Mutating a helical minibinder against a Streptomyces WXG100 protein

The surface this binder covers is a long, mostly helical face of a WXG100 family type VII secretion target from Streptomyces. Leucines, isoleucines, methionines and a few aromatic rings line it, with polar and charged side chains among them. The binder has 63 residues and lays two helices against this face.

Target sequence: MTITKIGDVTNHRALLQALNTIRAEVEARQEDVDNLAAWSGEMAERMRRIAEELKALNVDNYTVGNITMLGDLIDGQKTAADAYKNATDISVNQAESAARTAHRNHGRIQDAVDDADVPMATNTFYSAE

Starting binder: MLKEFMRSFERTLKFLEKIIDQIDSDSVDTDDDVREYLYRFLRWIFDRLSRRFDSLFDFSAAD

Modelled complex:
């Protein structure tokens, strides 16, 4: 049986494809998580305002407390989203650092980086916020 | 970390649904206008969070 030899080559290619798939999923998830975090922050602020308005209208304390707790839960979701994004950002930055170091060492590999304006990194995303 | 994030998200959605049910069952002591505003706002939040949850975790549920 030569499955081990064929499996080695196939496992290597399958591993690289799986890592690329995971990376693409992480990057797409980053965008969605970032949007969730921004929206959650805005909604938590609105919840706090609504809780104050309900209190001013003498709505029962149980209901006001529930709205306040909902705001806290949504803030917690923002915090968790930010933490998750930071963990994935660190992984991306480490990969980019390694690529940049390899580029520096070779001097003229610059063409791919210079020409590429990394497909996901355009000037527009920096200027958007 | 992903499973904990998903469970926290689901807990928020369930809590939201519970509050909406309380408002809908007339157990909130307040004016009808205030109750209606709160109901519509929480329904809107619930819908937006549910859609974001489905989008965010779609491929993690591919099993």
């Amino acid at each position: 049986m030569t499955i081990t030899k064929i499996g080695d080559v196939t496992n290597h290619r399958a591993l690289l494809q799986a890592l690329n798939t995971i990376r693409a999923e992480v990057e797409a998830r980053q965008e969605d998580v970032d949007n969730l975090a921004a929206w959650s922050g805005e909604m938590a602020e609105r919840m706090r305002r609504i809780a104050e308005e309900l209190k001013a209208l003498n709505v029962d304390n149980y209901t006001v407390g529930n709205i306040t707790m909902l705001g806290d839960l949504i803030d917690g979701q923002k915090t968790a989203a930010d933490a998750y994004k930071n963990a994935t950002d660190i992984s991306v930055n480490q990969a980019e650092s390694a690529a940049r170091t390899a580029h520096r060492n070779h001097g003229r590999i610059q063409d791919a980086v210079d020409d590429a304006d990394v497909p996901m990194a355009t000037n527009t995303f920096y200027s958007a916020e | 970390m992903l499973k904990e994030f998903m469970r926290s998200f689901e807990r928020t959605l369930k809590f939201l649904e519970k509050i909406i049910d309380q408002i809908d069952s007339d157990s909130v002591d307040t004016d009808d206008d205030v109750r209606e505003y709160l109901y519509r706002f929480l329904r809107w939040i619930f819908d937006r969070l549910s859609r974001r949850f489905d989008s965010l975790f779609d491929f993690s549920a591919a099993d």

All structures and binding changes here come from a computer model's assessment of each interface, and none is measured. Each variant is made from and compared with the reference, meaning the best design up to that point.

1. With binder Phe59 mutated to Ala, the target is predicted to be engaged about as well as by the reference. The ring, late in helix 2, lies against target Glu25 and Arg29, whereas alanine only grazes Arg29. That peripheral packing appears to be worth little. The starting design remains the reference.

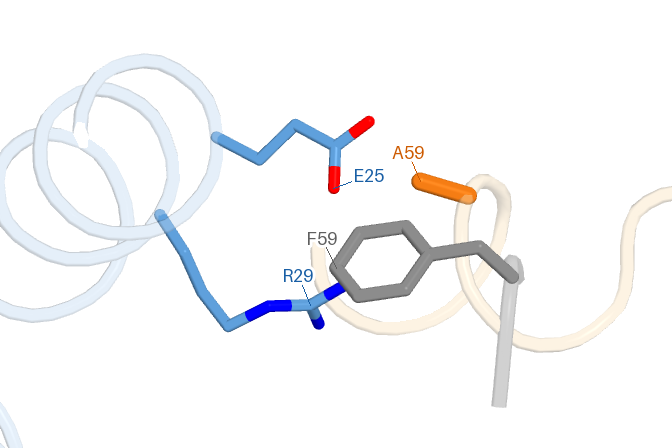
Binder Phe59 to Ala beside target Glu25 and Arg29, with the old side chain in gray, the new one in orange and target residues in blue. Throughout, dashed lines are the polar contacts of just the one model drawn; a bond that most other predictions lack is treated as absent in the text.

2. With Ser8 to Asn and Val28 to Thr, the binder's modelled hold on the target loosens. In the reference, Ser8 brushes target Gln77, and Val28, in the connecting loop, rests on target Thr63. The variant cannot be placed reliably, so its contacts offer no explanation and neither mutation can be singled out. Both are dropped.

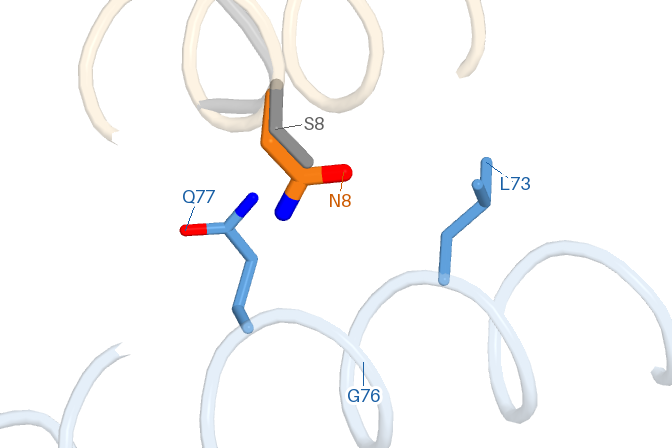
Binder Ser8 to Asn, overlaid on the earlier pose, with target Leu73, Gly76 and Gln77.

3. The Ser60 to Asp variant looks like neither a better nor a worse binder in the prediction. Serine's faint contact with target Arg29 disappears, and binder Met1 leaves target Tyr84, at no evident cost. The reference keeps serine.

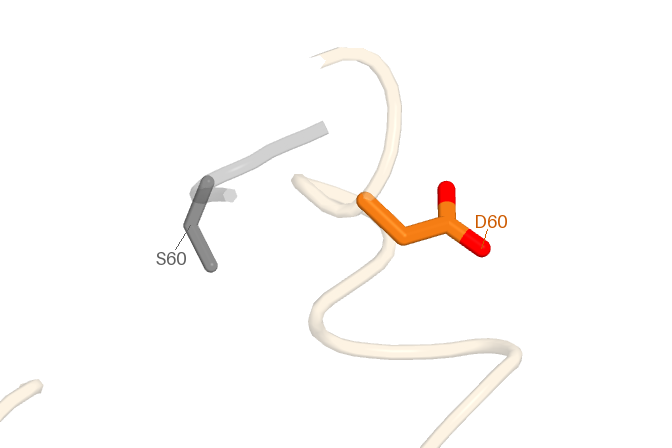
Binder Ser60 to Asp, with the old binder overlaid on the new pose and no target residue close enough to draw.

4. With Arg52 to Met and Ser55 to Lys, the modelled complex seems more tightly bound. Both sit in helix 2. Methionine keeps arginine's contact with target Trp39 and also reaches Leu36. Where serine hardly meets target Asp32, lysine lies against it and forms a salt bridge. Added nonpolar packing and charge pairing are both plausible causes, but they arrive together and cannot be separated. This variant becomes the reference.

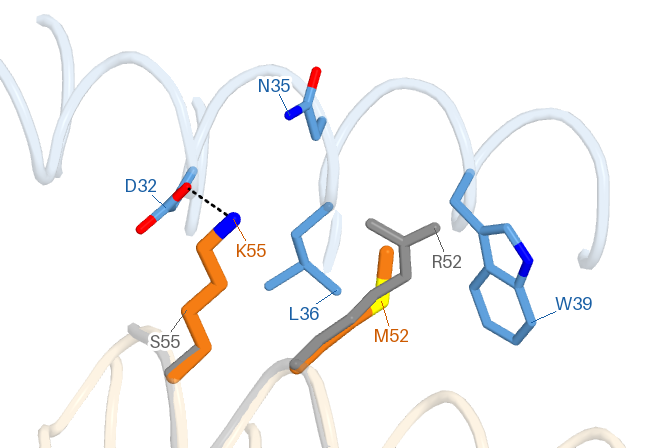
Binder Arg52 to Met and Ser55 to Lys, with the old binder overlaid on the new pose, beside target Asp32, Asn35, Leu36 and Trp39.

5. In silico, Leu42 to Gln should lower affinity sharply. This helix 2 leucine sits against target Met47, and with glutamine the model finds no dependable binding arrangement. A polar amide is probably costly to bury here, and it may also disturb packing between the binder's own helices. Leucine stays.

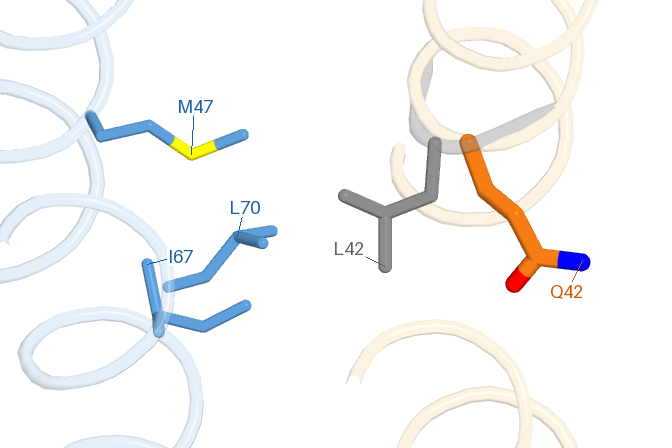
Binder Leu42 to Gln, overlaid on the earlier pose, with target Met47, Ile67 and Leu70.

6. With Leu16 to Arg in place, the target is predicted to be engaged less well than by the reference. Leu16, in helix 1, meets target Leu70, while the arginine variant has no trustworthy placement. A long, charged side chain is likely a poor partner for that hydrocarbon surface. The mutation is discarded.

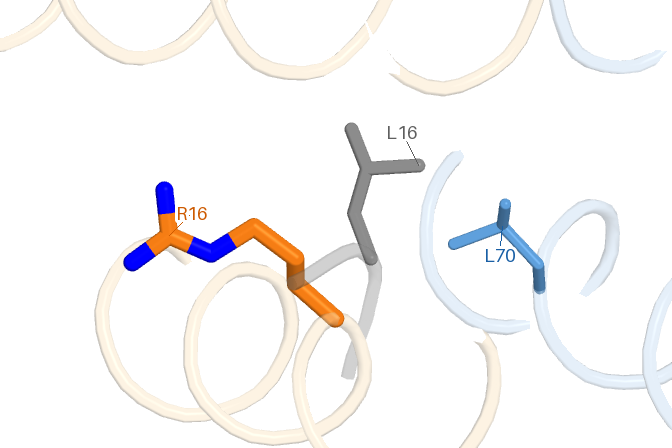
Binder Leu16 to Arg beside target Leu70.

7. With Leu16 to Ile, the binder's computed hold tightens. Isoleucine contacts target Leu70 just as leucine does, but elsewhere binder Ile19 picks up target Ile67 and binder Phe59 settles against target Arg29. Moving the side chain's branch closer to the backbone may subtly reseat the binder while keeping the site nonpolar. Ile16 is carried forward.

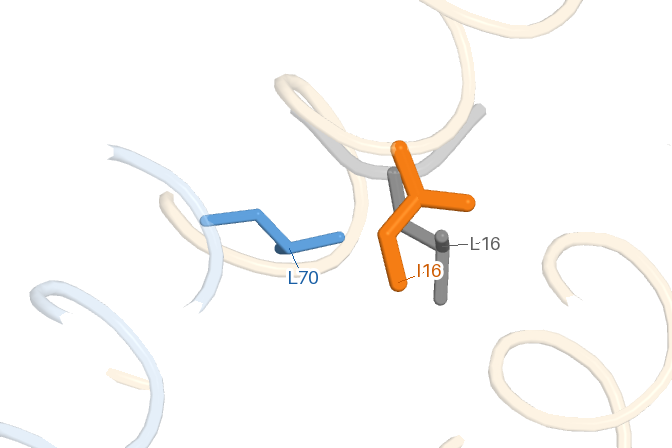
Binder Leu16 to Ile beside target Leu70.

8. The Phe9 to Leu variant looks like a worse binder in the model. The helix 1 ring spans target Leu36 and Gln77, whereas leucine reaches only Leu36. Binder Thr12 gains packing and a hydrogen bond with Gln77, but binder Met52 loses target Trp39. The ring's reach across two target helices seems to be worth more than the new polar contact, and Phe9 stays.

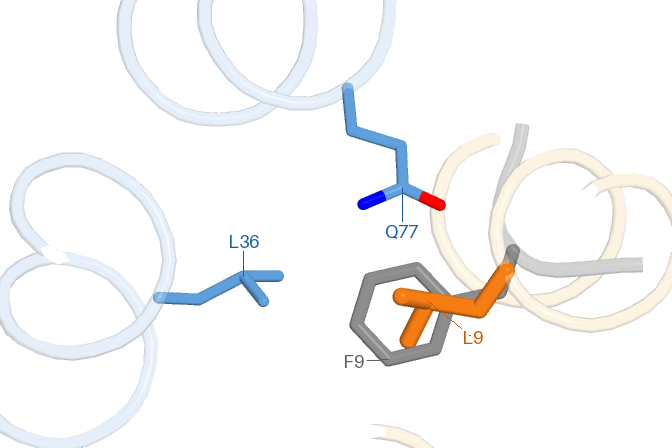
Binder Phe9 to Leu with target Leu36 and Gln77.

9. With Ile19 to Leu, the predicted complex seems about as tightly bound as before. Leucine at this helix 1 position keeps target Asn66 and Leu70 but gives up Ile67. The site apparently accepts either aliphatic shape, and the reference is unchanged.

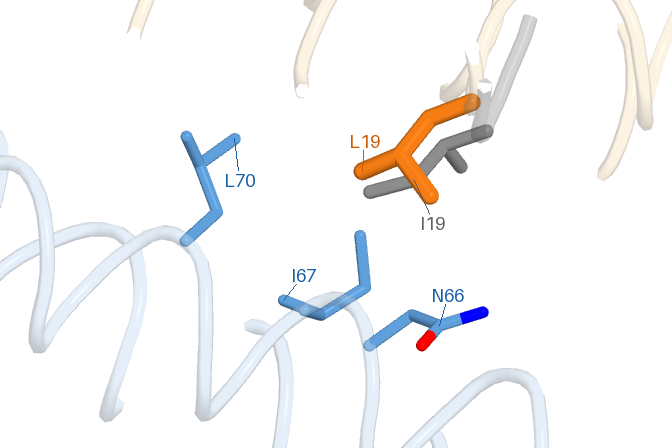
Binder Ile19 to Leu with target Asn66, Ile67 and Leu70.

10. By computation, Leu49 to Asn should leave affinity about where it is. Both side chains reach from helix 2 to target Trp39. Asparagine adds a hydrogen bond to target Gln77, while binder Trp44 loses contact with Trp39. Having a polar partner may offset the cost of bringing an amide into the interface. The mutation is not adopted.

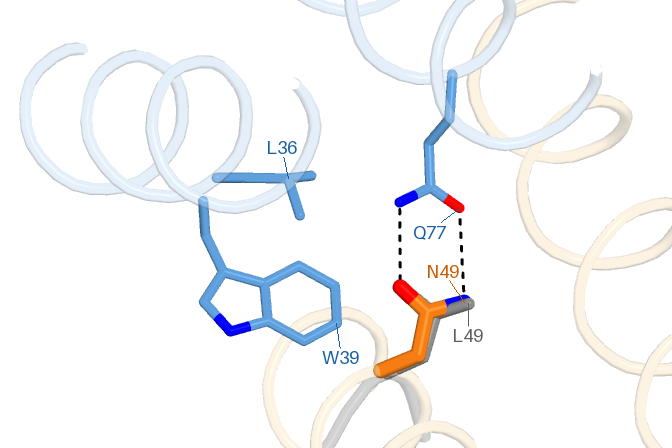
Binder Leu49 to Asn with target Leu36, Trp39 and Gln77.

11. With Ile16 to Met and Val34 to Thr in place, predicted engagement of the target is poorer. Methionine still meets target Leu70. In helix 2, Val34 skims target Leu54, Leu57 and Val59, and threonine skims only the leucines. Binder Phe59 also loses target Arg29. Either methionine's flexibility or a hydroxyl near a nonpolar patch could be responsible, and neither mutation is kept.

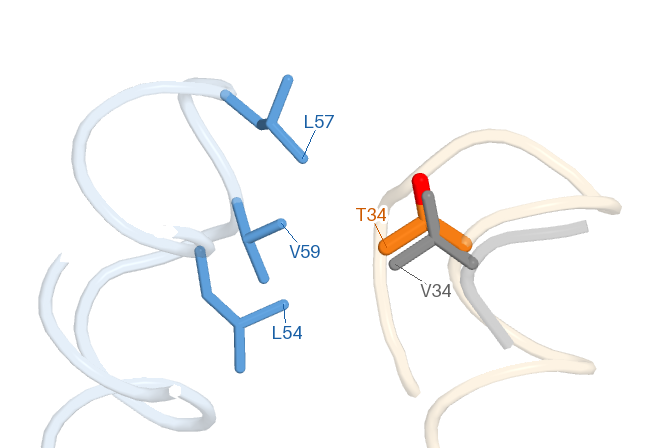
Binder Val34 to Thr with target Leu54, Leu57 and Val59.

12. With Leu56 to Ile, the binder's hold is predicted to tighten. Leucine, toward the end of helix 2, lies on target Arg29, Asp32 and Val33. Isoleucine keeps Asp32 and Val33, adds Leu36, and now meets Arg29 through a backbone hydrogen bond, although binder Phe59 comes off that arginine. The different branching probably suits the nonpolar surface of Val33 and Leu36. This is the new reference.

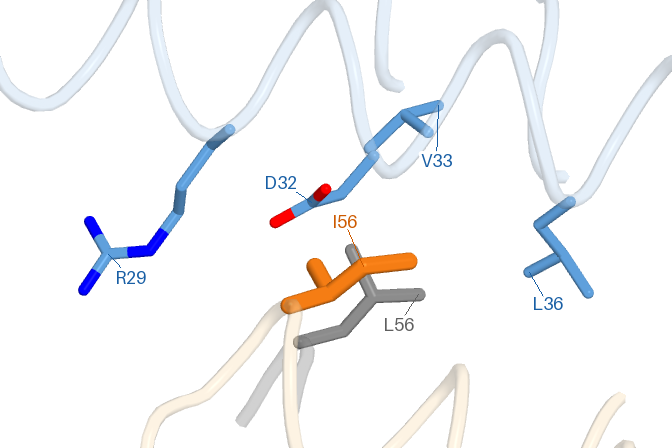
Binder Leu56 to Ile with target Arg29, Asp32, Val33 and Leu36.

13. The variant with Phe15 to Ile and Phe41 to Ala looks like a far worse binder in the model. In helix 1, Phe15 covers target Asn66, Met69, Leu70 and Leu73, of which isoleucine retains only Leu73. In helix 2, Phe41 covers target Met43, Arg46, Met47 and Ile50, while alanine scarcely reaches Ile50. Gains elsewhere, including a hydrogen bond from binder Tyr37 to target Glu53, do not compensate. Lost coverage is the likely cause, though each mutation's share is unknown. Both are rejected.

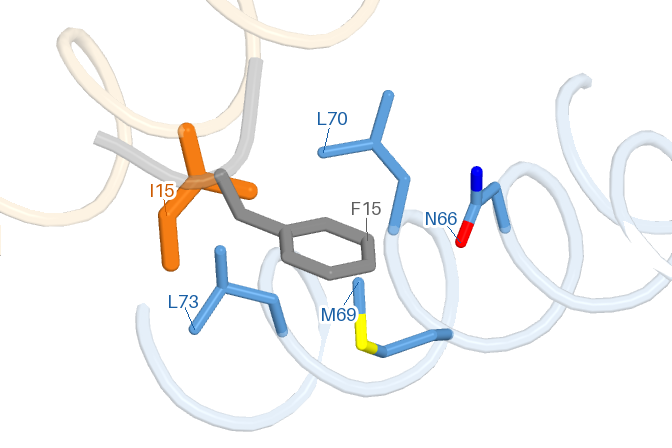
Binder Phe15 to Ile with target Asn66, Met69, Leu70 and Leu73.

14. With Phe15 to Gln and Asp63 to Ser, the computed complex seems more tightly bound. Glutamine is long enough to lie along target Met69, Leu70 and Leu73 as the ring does, and it hydrogen bonds to the backbone of Asn66. Binder Ser8 and Leu49 gain target Gln77 and binder Gln22 gains target Tyr62, while binder Leu38 loses target Leu54. The binder's terminal residue 63 makes no lasting contact in either form, so Gln15 is the likelier contributor, but it is not tested alone. Both mutations enter the reference.

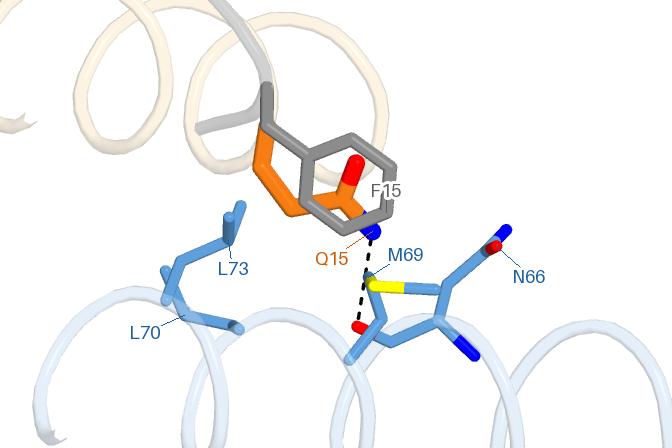
Binder Phe15 to Gln with target Asn66, Met69, Leu70 and Leu73.

15. In silico, Asp29 to Ser should lower affinity. This loop aspartate lightly touches target Asn58, Val59 and Asp60, and serine brushes only Asp60. Farther away, binder Gln15 loses its hydrogen bond and its contact with target Met69, while other contacts form, such as binder Leu38 with target Leu54. The local contacts explain little, but the loop may influence how the helices sit. Asp29 stays.

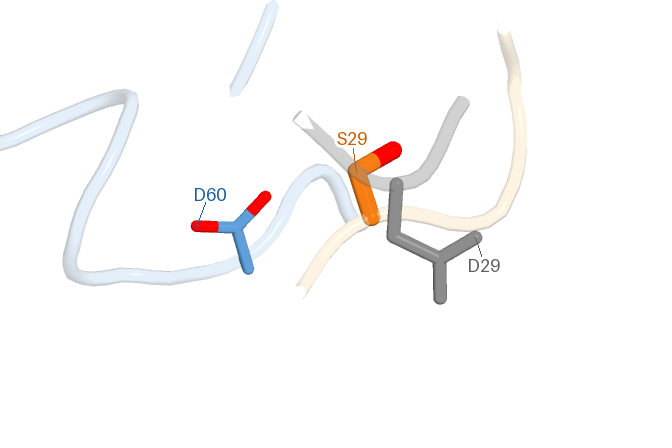
Binder Asp29 to Ser beside target Asp60.

16. With Phe5 to Tyr in place, the target is predicted to be engaged far worse. Early in helix 1, Phe5 nestles among target Val33, Leu36, Ala80, Ala81 and Tyr84. Tyrosine loses Val33 and Leu36, and binder Ser8 and Leu49 both part from target Gln77. The pocket probably has neither room nor a good polar partner for the added hydroxyl. Phenylalanine is retained.

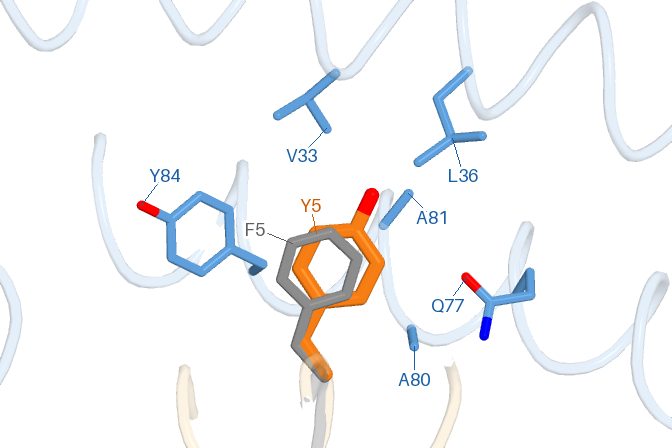
Binder Phe5 to Tyr, with the old binder overlaid on the new pose, among target Val33, Leu36, Gln77, Ala80, Ala81 and Tyr84.

17. With Thr12 to Val, the modelled hold on the target tightens. Threonine, in helix 1, makes only glancing contact with target Leu70, Leu73, Ile74 and Gln77. Valine packs against the last three, although binder Trp44 loses target Met43. Exchanging a hydroxyl for a methyl changes size very little, so the gain likely comes from matching a mostly nonpolar site. Val12 joins the reference.

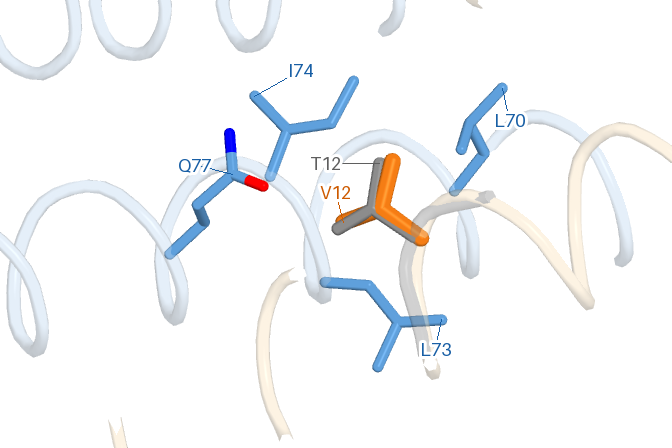
Binder Thr12 to Val with target Leu70, Leu73, Ile74 and Gln77.

18. The Asp21 to Ser variant looks like no better or worse a binder in the prediction. Neither side chain at this helix 1 position stays in touch with the target, and a contact gained between binder Phe5 and target Val33 brings no clear benefit. The reference stands.

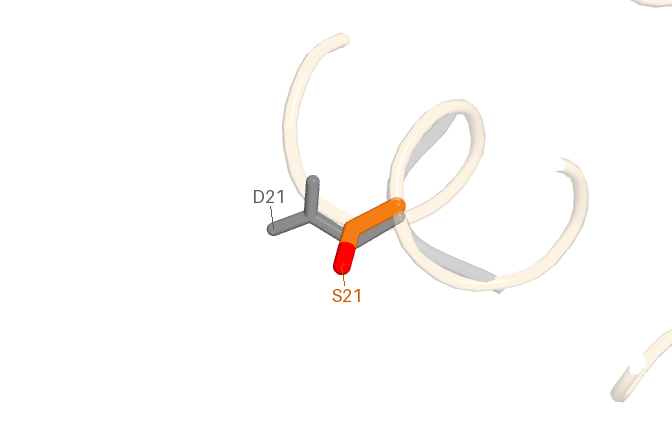
Binder Asp21 to Ser, with no target residue near enough to draw.

19. With Ile56 to Arg, the predicted complex seems more loosely bound. Isoleucine's packing against target Asp32, Val33 and Leu36 gives way to slight contact with Arg29 and Asp32, and no salt bridge appears. Binder Leu49 also loses target Gln77, and binder Met52 loses target Trp39. Despite the nearby acid, this position seems to need a compact nonpolar side chain. Ile56 stays.

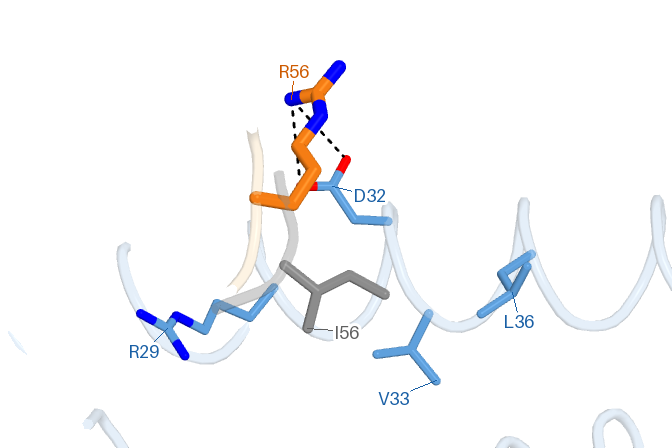
Binder Ile56 to Arg with target Arg29, Asp32, Val33 and Leu36.

The best design overall is variant 17, which carries Thr12 to Val, Phe15 to Gln, Leu16 to Ile, Arg52 to Met, Ser55 to Lys, Leu56 to Ile and Asp63 to Ser. It is predicted to bind far better than the starting design, and its interface is modelled with confidence.

Final binder: MLKEFMRSFERVLKQIEKIIDQIDSDSVDTDDDVREYLYRFLRWIFDRLSRMFDKIFDFSAAS

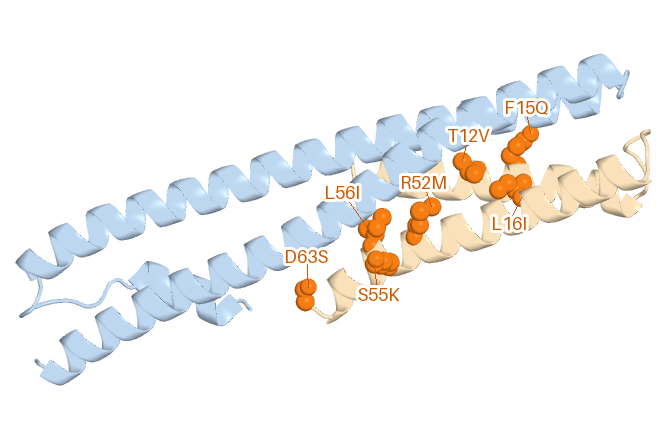
The whole final complex, with the target in pale blue, the binder in pale orange and the side chains that differ from the start as orange spheres.

So what does this target want? Along binder helix 1, the predictions favor phenylalanine at 5, in the pocket around target Leu36, Ala80, Ala81 and Tyr84, and phenylalanine over leucine at 9. The target strip of Ile67, Leu70, Leu73 and Ile74 suits branched aliphatic partners: valine at 12, isoleucine at 16, and isoleucine or leucine at 19. Glutamine at 15, introduced in a double mutant, combines packing with a hydrogen bond to the target backbone.

Along binder helix 2, they favor leucine at 42 and isoleucine at 56, along with the pair of Met52, against target Leu36 and Trp39, and Lys55, against target Asp32. Binder Phe41, over target Arg46, Met47 and Ile50, looks worth keeping, though it is never changed alone. Binder positions 21, 49, 59 and 60 tolerate the substitutions tried.

The predictions argue against a hydroxyl on the ring at 5, glutamine at 42, arginine at 16 or 56, serine at loop position 29, and shrinking 15 and 41 together. They broadly favor close nonpolar fit, with polar groups placed where the target offers a hydrogen bond or salt bridge in return.